Target, plasmid maintenance system killer protein from bacteria: MNTKKVVITNKAIKDIKSLPKHIIINLRTWIATVNKIGLVNTRKLKGYHDEPLQGNRKGQRSVRLNKAYRAIYKQYDNGDIELSYIEVIEVNKHKY

Starting nanobody binder, numbered sequentially along the chain: QVQLVESGGGLVQAGGSLRLSCAASGILFSVLNMAWYRQDPGKQRALVARISYGGSTKYDDSVKGRFTISRDNAKNTVHLQMNSLKPEDTAVYYCNARDVLDGENYWGQGTQVTVSS

Here is the predicted structure of the unmutated complex.
């Protein structure tokens, strides 16, 4: 019923291996929070900036791990969460 | 600190059963891949059974159908139900945890299982 299980894809595991340690700690904190209070309540926490993705990523959501990184996830029909990958937050489209 | 504490080992007659338990503390259990290993004198530890953080299991061929690994995320425990025990199952059994986020491994102190004929 509640989303207590977080599934981590092979892609996400690969991405995590290249993360700085403090980002891995933030990801662990997010997973622990989801396990403790559920995804719905975790989304209410403003610091995560949890927002839906659009276009060809419609159905996925992002959660911010810090200013530089976000985790991309989706929720299955059974309530389980799939952590799909980690990406760098895009800062500028035009760099000089 | 991370601790893994095994229990449930002991002496049992061939054909009997034992249930090993491993309690984990000081770590987020839901992201741990858990396993049971055995060690024979003078040999390296060998995988007996593993259960991923998501619940997928794998067994050594010698124990399939006789041993069952299970986990209880609410209690932070992993178990090994050992049925139809044979003298060749005699070994020290170790609980292992691998954190999928940082790759760190943790080991318990081991529990002796002795199966008499």
């Amino acid at each position: 019923m509640n989303t207590k299980k977080v599934v981590i894809t092979n892609k996400a595991i690969k991405d995590i291996k290249s993360l700085p340690k403090h980002i891995i700690i933030n990801l662990r904190t997010w997973i622990a929070t989801v396990n403790k209070i559920g995804l719905v309540n975790t989304r209410k926490l403003k610091g995560y900036h949890d927002e839906p993705l659009q276009g060809n990523r419609k159905g996925q959501r992002s959660v911010r791990l810090n200013k530089a990184y976000r985790a991309i996830y989706k929720q299955y029909d059974n309530g389980d969460i799939e952590l799909s990958y980690i990406e760098v937050i895009e800062v500028n489209k035009h760099k000089y | 600190q991370v601790q893994l504490v095994e229990s449930g080992g002991g002496l049992v007659q061939a054909g009997g059963s034992l249930r090993l338990s491993c309690a984990a503390s000081g770590i987020l259990f839901s992201v741990l891949n858990m396993a049971w290993y055995r060690q024979d004198p003078g040999k390296q530890r060998a995988l007996v059974a593993r259960i991923s953080y998501g619940g997928s299991t794998k067994y050594d061929d010698s124990v399939k159908g006789r041993f069952t690994i299970s986990r209880d995320n609410a209690k932070n425990t992993v178990h090994l139900q050992m049925n139809s025990l044979k003298p060749e199952d005699t070994a020290v059994y170790y609980c292992n945890a691998r954190d999928v986020l940082d790759g760190e491994n943790y080991w318990g102190q081991g529990t002796q299982v002795t199966v008499s004929s």

All structures and binding effects here come from computation, and none has been measured.

## Candidate 1: V31W and Y53F

V31W with Y53F is predicted to be very harmful. In the starting binder, Val31 of CDR1 rests against target Ile31, while Tyr53 of CDR2 lies against target Ile8 and hydrogen-bonds to its backbone. The mutant has no reliable placement on the target. Tryptophan may crowd a site suited to valine, and phenylalanine lacks tyrosine's hydrogen-bonding hydroxyl. The starting design remains the incumbent, the best so far.

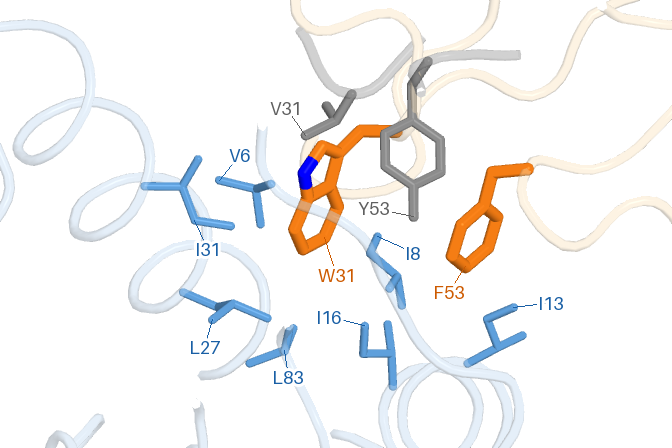
V31W and Y53F near target Val6, Ile8 and Ile31, with old side chains gray, new ones orange and target residues blue. Dashes in these pictures mark polar contacts in a single prediction; the text counts only contacts that most of the models share.

## Candidate 2: L28Y and S30H

Two CDR1 mutations, L28Y and S30H, are together predicted to be severely harmful. Binder Leu28 sits against Arg28, Ile31 and Ala32 on a target helix, and binder Ser30 hydrogen-bonds to target Asn35. With rings at both positions, the binding mode becomes uncertain, perhaps because the loop can no longer lie close to the helix. Neither is kept.

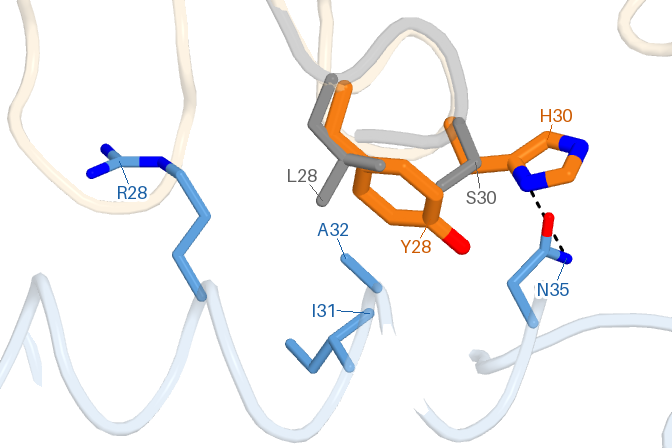
L28Y and S30H beside target Arg28, Ile31, Ala32 and Asn35.

## Candidate 3: G54D and R98H

G54D in CDR2 and R98H in CDR3 are predicted to be helpful as a pair. Binder Asp54 keeps the backbone hydrogen bond that glycine makes to target Lys5, and neither arginine nor histidine at binder position 98 has a lasting target contact. The contacts therefore do not explain the gain. Both mutations make the binder less positive, which may suit this lysine-rich target. The candidate becomes the incumbent.

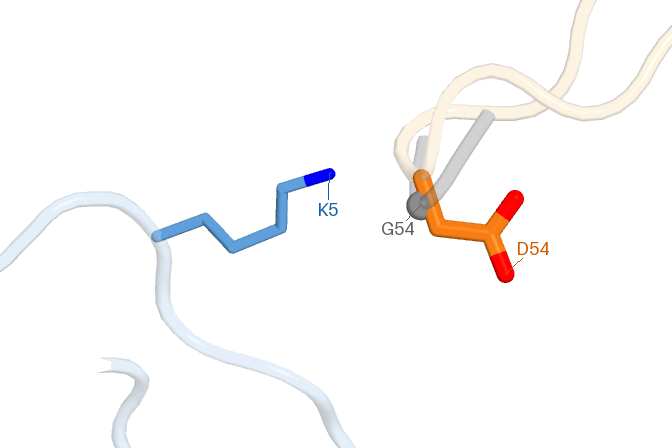
G54D next to target Lys5.

## Candidate 4: D99F and L101F

Combining D99F and L101F in CDR3 is predicted to be highly harmful. The incumbent's Asp99 forms a salt bridge with target Arg28, and its Leu101 nestles against that arginine and target Ile31. No dependable complex emerges for the mutant. Phenylalanine cannot supply the lost negative charge, and a rigid ring may fit poorly in leucine's place. The incumbent stands.

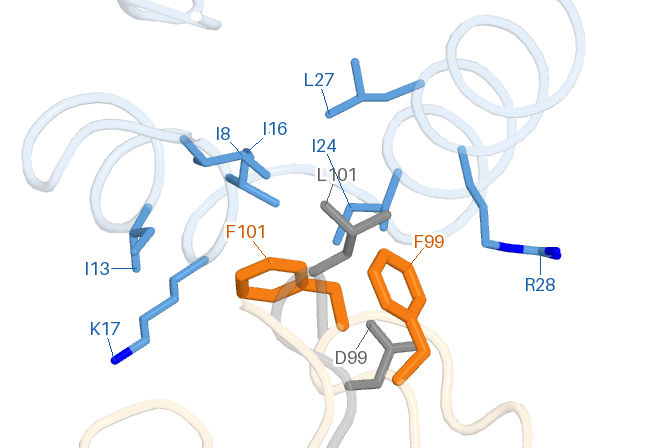
L101F and D99F with target Ile16, Ile24, Leu27 and Arg28.

## Candidate 5: Y53K and D99W

The pairing of Y53K and D99W is predicted to be very harmful. It replaces the binder tyrosine that hydrogen-bonds to the target's Ile8 backbone and the aspartate that pairs with target Arg28, and the binder's position is left unresolved. Losing an acid while adding a lysine plausibly works against binding to a basic surface. Both mutations are dropped.

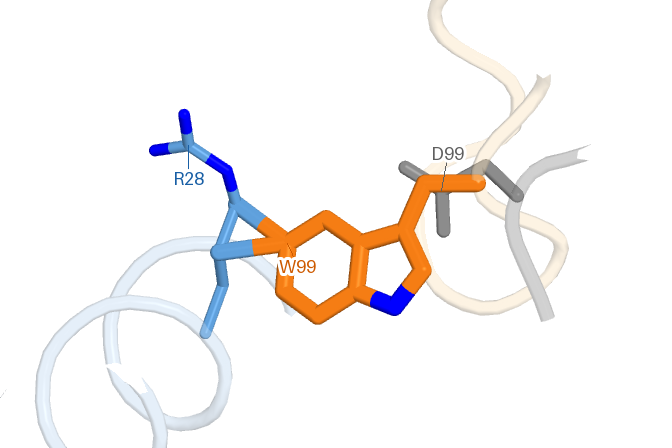
D99W beside target Arg28.

## Candidate 6: H98F and V100I

H98F with V100I is predicted to be harmless, with no clear gain. Binder position 98 still has no persistent contact with the target. Binder Val100 only grazes target Ile8, whereas the longer isoleucine settles against it. There seems to be room for the extra carbon, but the added contact does not lift the pair above the incumbent, which is retained.

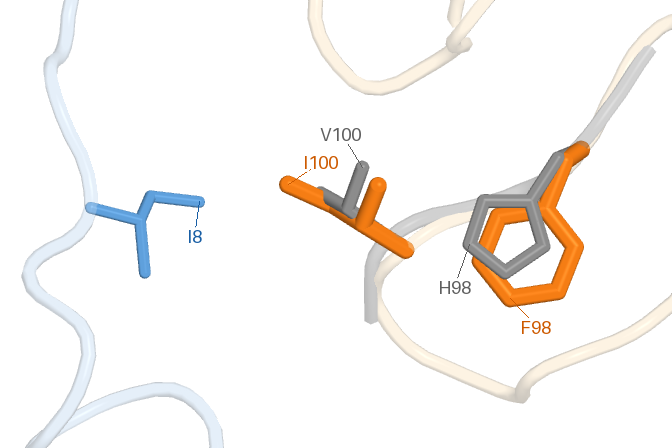
V100I and H98F, shown with target Ile8.

## Candidate 7: V100I and L101W

Together, V100I and L101W are predicted to be strongly harmful. In the incumbent, Val100 brushes target Ile8 and Leu101 meets target Arg28 and Ile31; the mutant cannot be positioned with confidence. Since V100I is tolerated in candidate 6, the bulky tryptophan is the likelier cause, although it is not tested alone. The incumbent is unchanged.

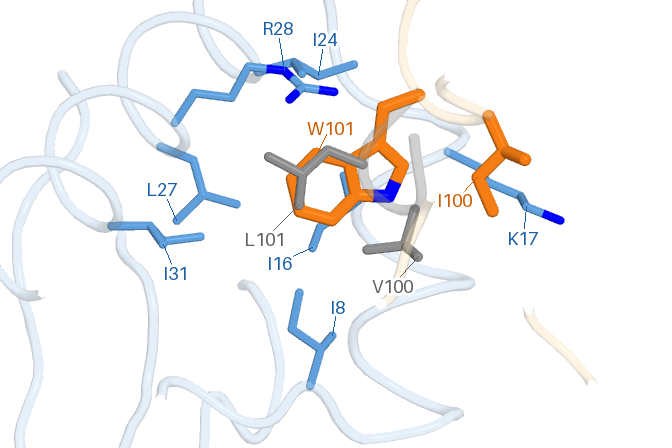
L101W and V100I among target Ile8, Ile24, Leu27, Arg28 and Ile31.

## Candidate 8: L28R and V31F

For L28R with V31F, the effect is predicted to be very harmful. Binder Leu28 and Val31 both cover target Ile31, and no trustworthy arrangement is found once they are replaced. The new arginine would bring positive charge toward the target's own Arg28, while phenylalanine may be too large for valine's space. The pair is set aside.

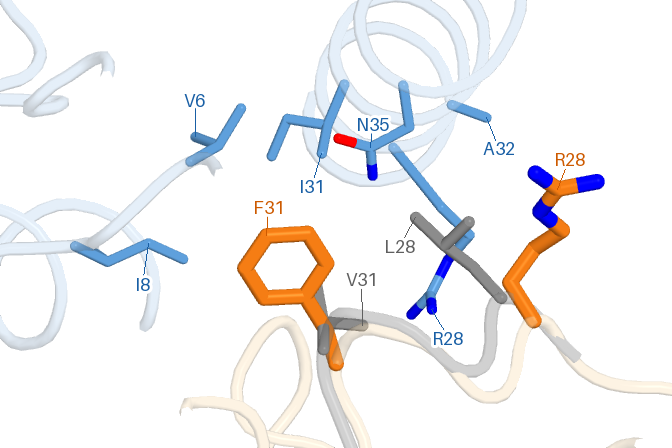
V31F and L28R facing target Ile8, Arg28, Ile31 and Ala32.

## Candidate 9: I27M and S30K

I27M and S30K, both in CDR1, are jointly predicted to be severely harmful. Binder position 27 holds no stable target contact before or after. Binder Lys30 preserves serine's hydrogen bond to target Asn35 and also leans against that residue, so these contacts do not account for the loss. Added positive charge or an altered loop shape could be responsible. The incumbent stays.

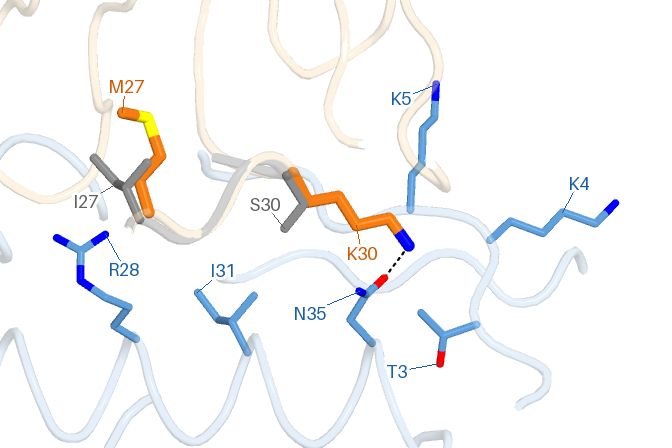
S30K and I27M with target Lys4, Lys5, Ile31 and Asn35.

## Candidate 10: Y53W and L101W

Introducing Y53W and L101W is predicted to be highly harmful. The binder shifts on the target. Its Trp53 gives up the hydrogen bond to target Ile8 and lies against target Asn10, Ile13 and Lys14. Its Trp101 retains leucine's partners, target Arg28 and Ile31, adds target Ile8, Ile16, Lys17, Ile24 and Leu27, and hydrogen-bonds to the target's Ile13 backbone.

Elsewhere, binder Leu28, Val31 and Val100 gain contact with target Ile8, Ile13 and Lys17, respectively. However, binder Leu28 leaves target Arg28 and Ala32, and binder Ser30 loses its bond to target Asn35. The new contacts apparently do not compensate for the disrupted arrangement, and neither tryptophan is kept.

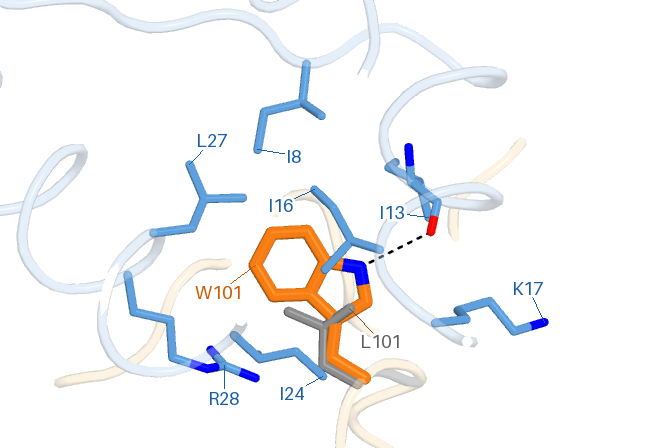
L101W near target Ile13, Ile16, Ile24, Leu27 and Arg28, with the old binder superimposed on the new pose.

## Candidate 11: L28M and V31F

L28M alongside V31F is predicted to be very harmful. The incumbent's leucine and valine fit against the target helix around Ile31, but this mutant has no well-defined binding mode. Methionine is a mild, uncharged substitute for leucine, so suspicion falls on the phenylalanine shared with candidate 8, without clearing methionine. The incumbent holds.

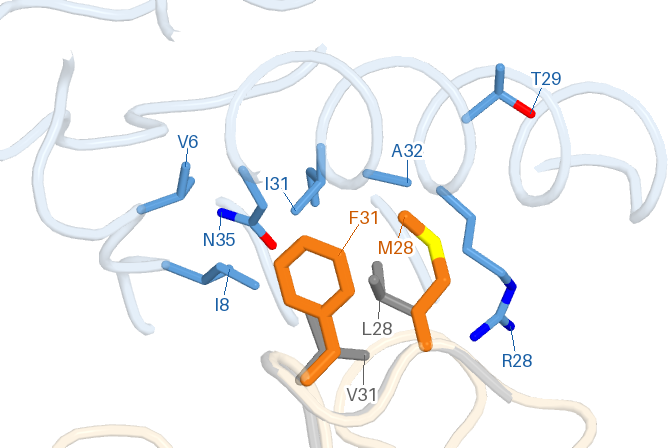
L28M and V31F near target Arg28, Ile31 and Ala32, with the variant overlaid on the earlier design's pose.

## Candidate 12: L28Y and Y53F

The combination of L28Y and Y53F is predicted to be strongly harmful. Binder Leu28 touches target Arg28, Ile31 and Ala32, and binder Tyr53 hydrogen-bonds to target Ile8; after mutation, the complex is too uncertain to read. Crowding at the helix and loss of a polar group in CDR2 are both plausible causes. Neither mutation goes forward.

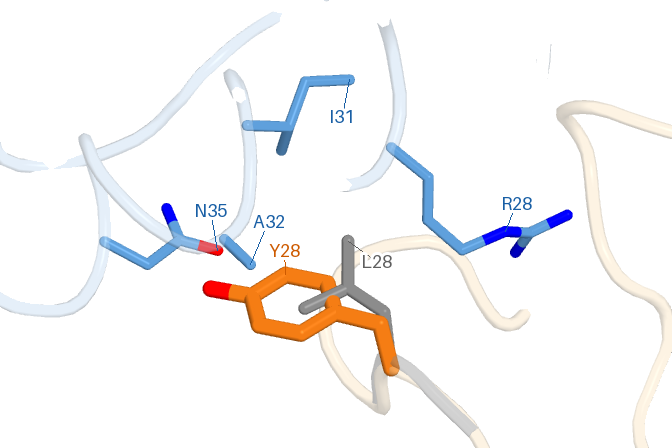
L28Y by target Arg28, Ile31, Ala32 and Asn35, with the variant superimposed on the earlier design's pose.

## Candidate 13: Y53E and D102S

Y53E plus D102S is predicted to be severely harmful. The incumbent's Tyr53 bonds to the target's Ile8 backbone, and its Asp102 makes a second salt bridge to target Arg28. The mutant finds no convincing fit. Serine cannot replace that bridge, and glutamate may sit poorly by a hydrophobic strand. Net charge is unchanged, which suggests that the placement of an acid matters. The incumbent remains.

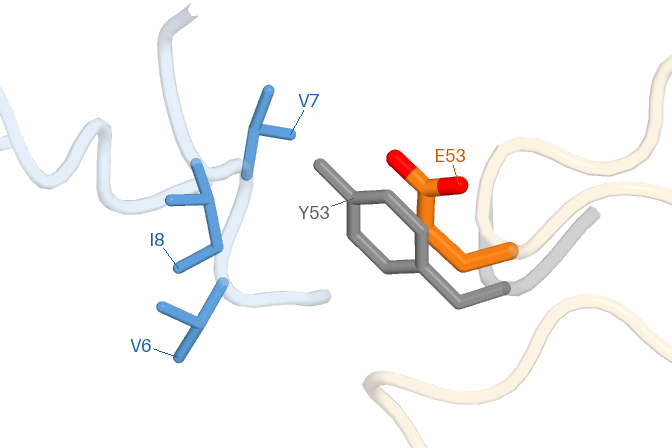
Y53E alongside target Val6, Val7 and Ile8.

## Candidate 14: L28Y and V31T

Pairing L28Y with V31T is predicted to be very harmful. Both original binder residues make nonpolar contact with target Ile31, and the mutant's placement is unreliable. Threonine matches valine in size but would bring a hydroxyl to this greasy surface. L28Y also appears in candidates 2 and 12, so threonine's share of the loss is unclear. Both are discarded.

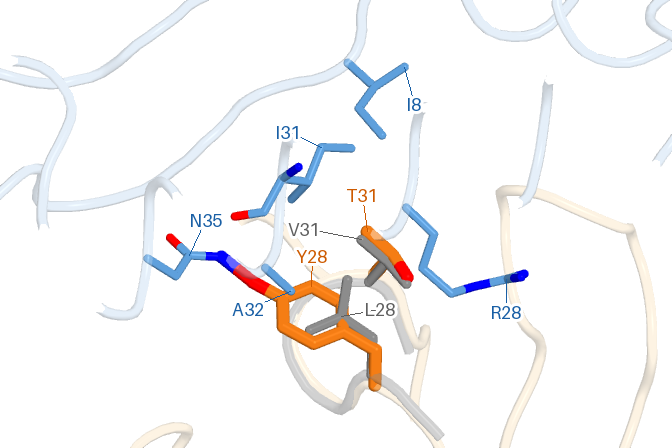
L28Y and V31T near target Ile8, Arg28, Ile31 and Ala32.

## Candidate 15: L101V and D102I

L101V and D102I are predicted to be highly harmful in combination. Binder Leu101 reaches target Arg28 and Ile31, and binder Asp102 pairs with the same arginine. No credible complex is obtained without them. Valine may be too short to fill leucine's place, and isoleucine has no charge to offer. The incumbent carries on.

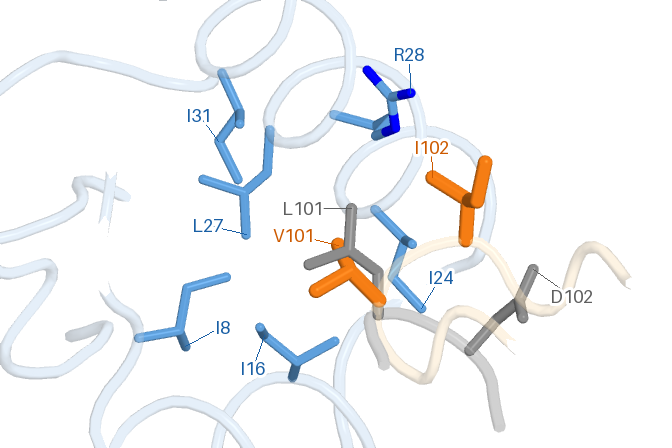
L101V and D102I with target Ile24, Leu27, Arg28 and Ile31.

## Candidate 16: Y53Q and E104L

Y53Q in CDR2 with E104L in CDR3 is predicted to be helpful. Binder Gln53 keeps the hydrogen bond to the target's Ile8 backbone and also rests against that residue. Binder position 104 has no sustained target contact as glutamate or leucine. Meanwhile, binder Val31 gains contact with target Ile8 and binder Val100 with target Ile13, while binder Leu28 loses touch with target Arg28.

A slim, neutral amide may satisfy the target backbone while letting the neighboring loops settle closer, though the two mutations cannot be credited separately. This candidate is the new incumbent.

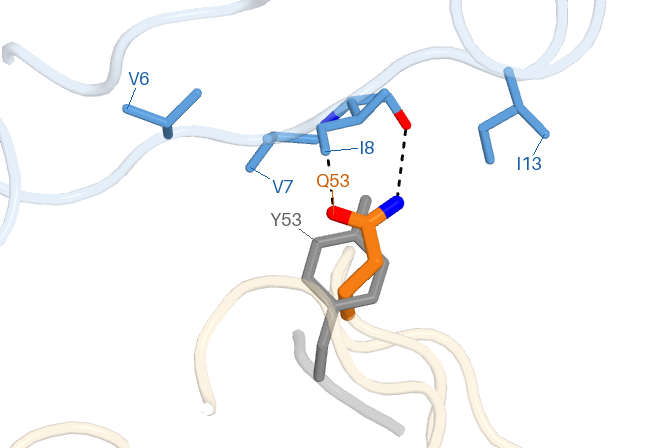
Y53Q beside target Val6, Val7, Ile8 and Ile13.

## Candidate 17: D54N and L101I

D54N together with L101I is predicted to be very harmful. Binder Asn54 makes fuller contact with target Val7, which aspartate only skims, but the negative charge is gone. Binder Ile101 still meets target Arg28, yet trades target Ile31 for Ile16. Either the lost charge or isoleucine's different branching could underlie the decline. The incumbent keeps Asp54 and Leu101.

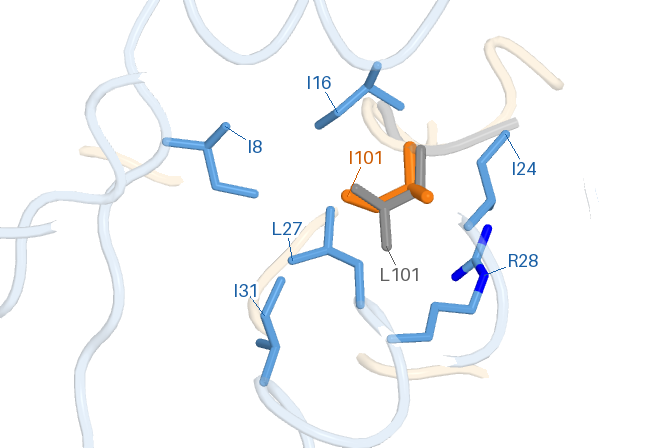
L101I among target Ile16, Ile24, Leu27, Arg28 and Ile31.

## Candidate 18: G55D and N105D

Adding two acids through G55D and N105D is predicted to be harmless, leaving binding about level. In CDR2, Asp55 forms a salt bridge with target Lys5, where glycine has no regular contact. Position 105 in CDR3 engages the target in neither form. The new bridge may gain little because both charges are already well satisfied by water. The incumbent is retained.

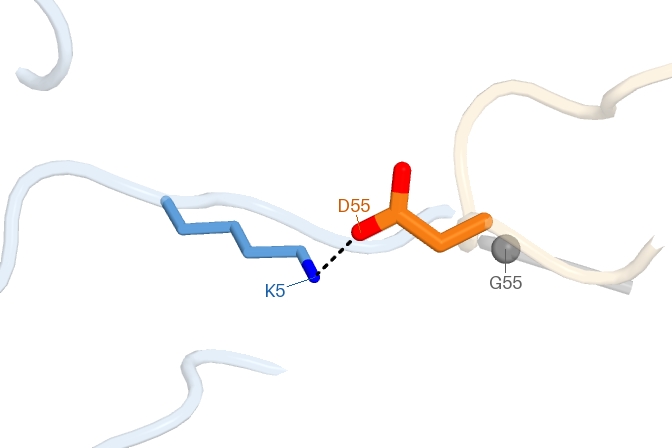
G55D next to target Lys5.

## Candidate 19: S30G and V100P

S30G with V100P is predicted to be severely harmful. Binder Gly30 loses serine's hydrogen bond to target Asn35 and makes only glancing contact with target Val6. Binder Pro100 touches target Ile13, as valine does. The missing bond is one possible cause, but glycine could also loosen CDR1 and proline could distort CDR3. The incumbent stands.

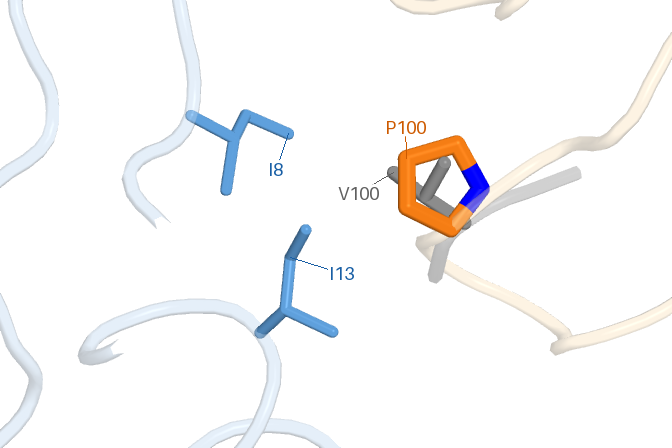
V100P near target Ile8 and Ile13.

## The resulting design

The best design overall is candidate 16, carrying Y53Q, G54D, R98H and E104L. Its modelled interface is confident, and it is predicted to bind far better than the starting nanobody.

Final sequence: QVQLVESGGGLVQAGGSLRLSCAASGILFSVLNMAWYRQDPGKQRALVARISQDGSTKYDDSVKGRFTISRDNAKNTVHLQMNSLKPEDTAVYYCNAHDVLDGLNYWGQGTQVTVSS

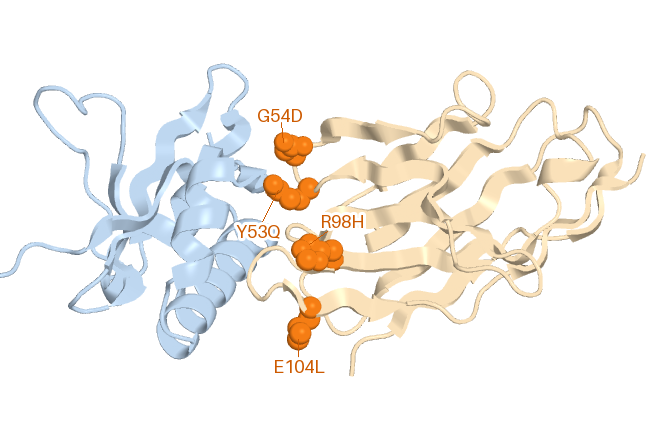
The whole final complex, with the target pale blue, the binder pale orange and side chains that differ from the start as orange spheres.

## What this target wants

The predictions favor compact aliphatic side chains over the target's hydrophobic patch. Binder Leu28 covers target Ile31 and Ala32, Val31 spans target Ile8 and Ile31, Val100 meets target Ile13, and Leu101 lies against target Arg28 and Ile31. Every candidate that alters binder position 28, 31 or 101 fares much worse, even with conservative substitutions.

Around that patch, the predictions favor specific polar partners: binder Asp99 and Asp102 for target Arg28, a small hydrogen-bonding Ser30 for target Asn35, and a neutral Gln53 for the target's Ile8 backbone. Asp54 belongs to a helpful pair, but further acids at binder positions 55 and 105 bring no clear predicted gain.

The changes to avoid are aromatic rings at binder positions 28, 31 and 101, new positive charges at the interface, and loss of either aspartate facing target Arg28. Because all mutations come in pairs, these preferences are inferences about individual positions, and extra contacts alone are a poor guide to predicted binding.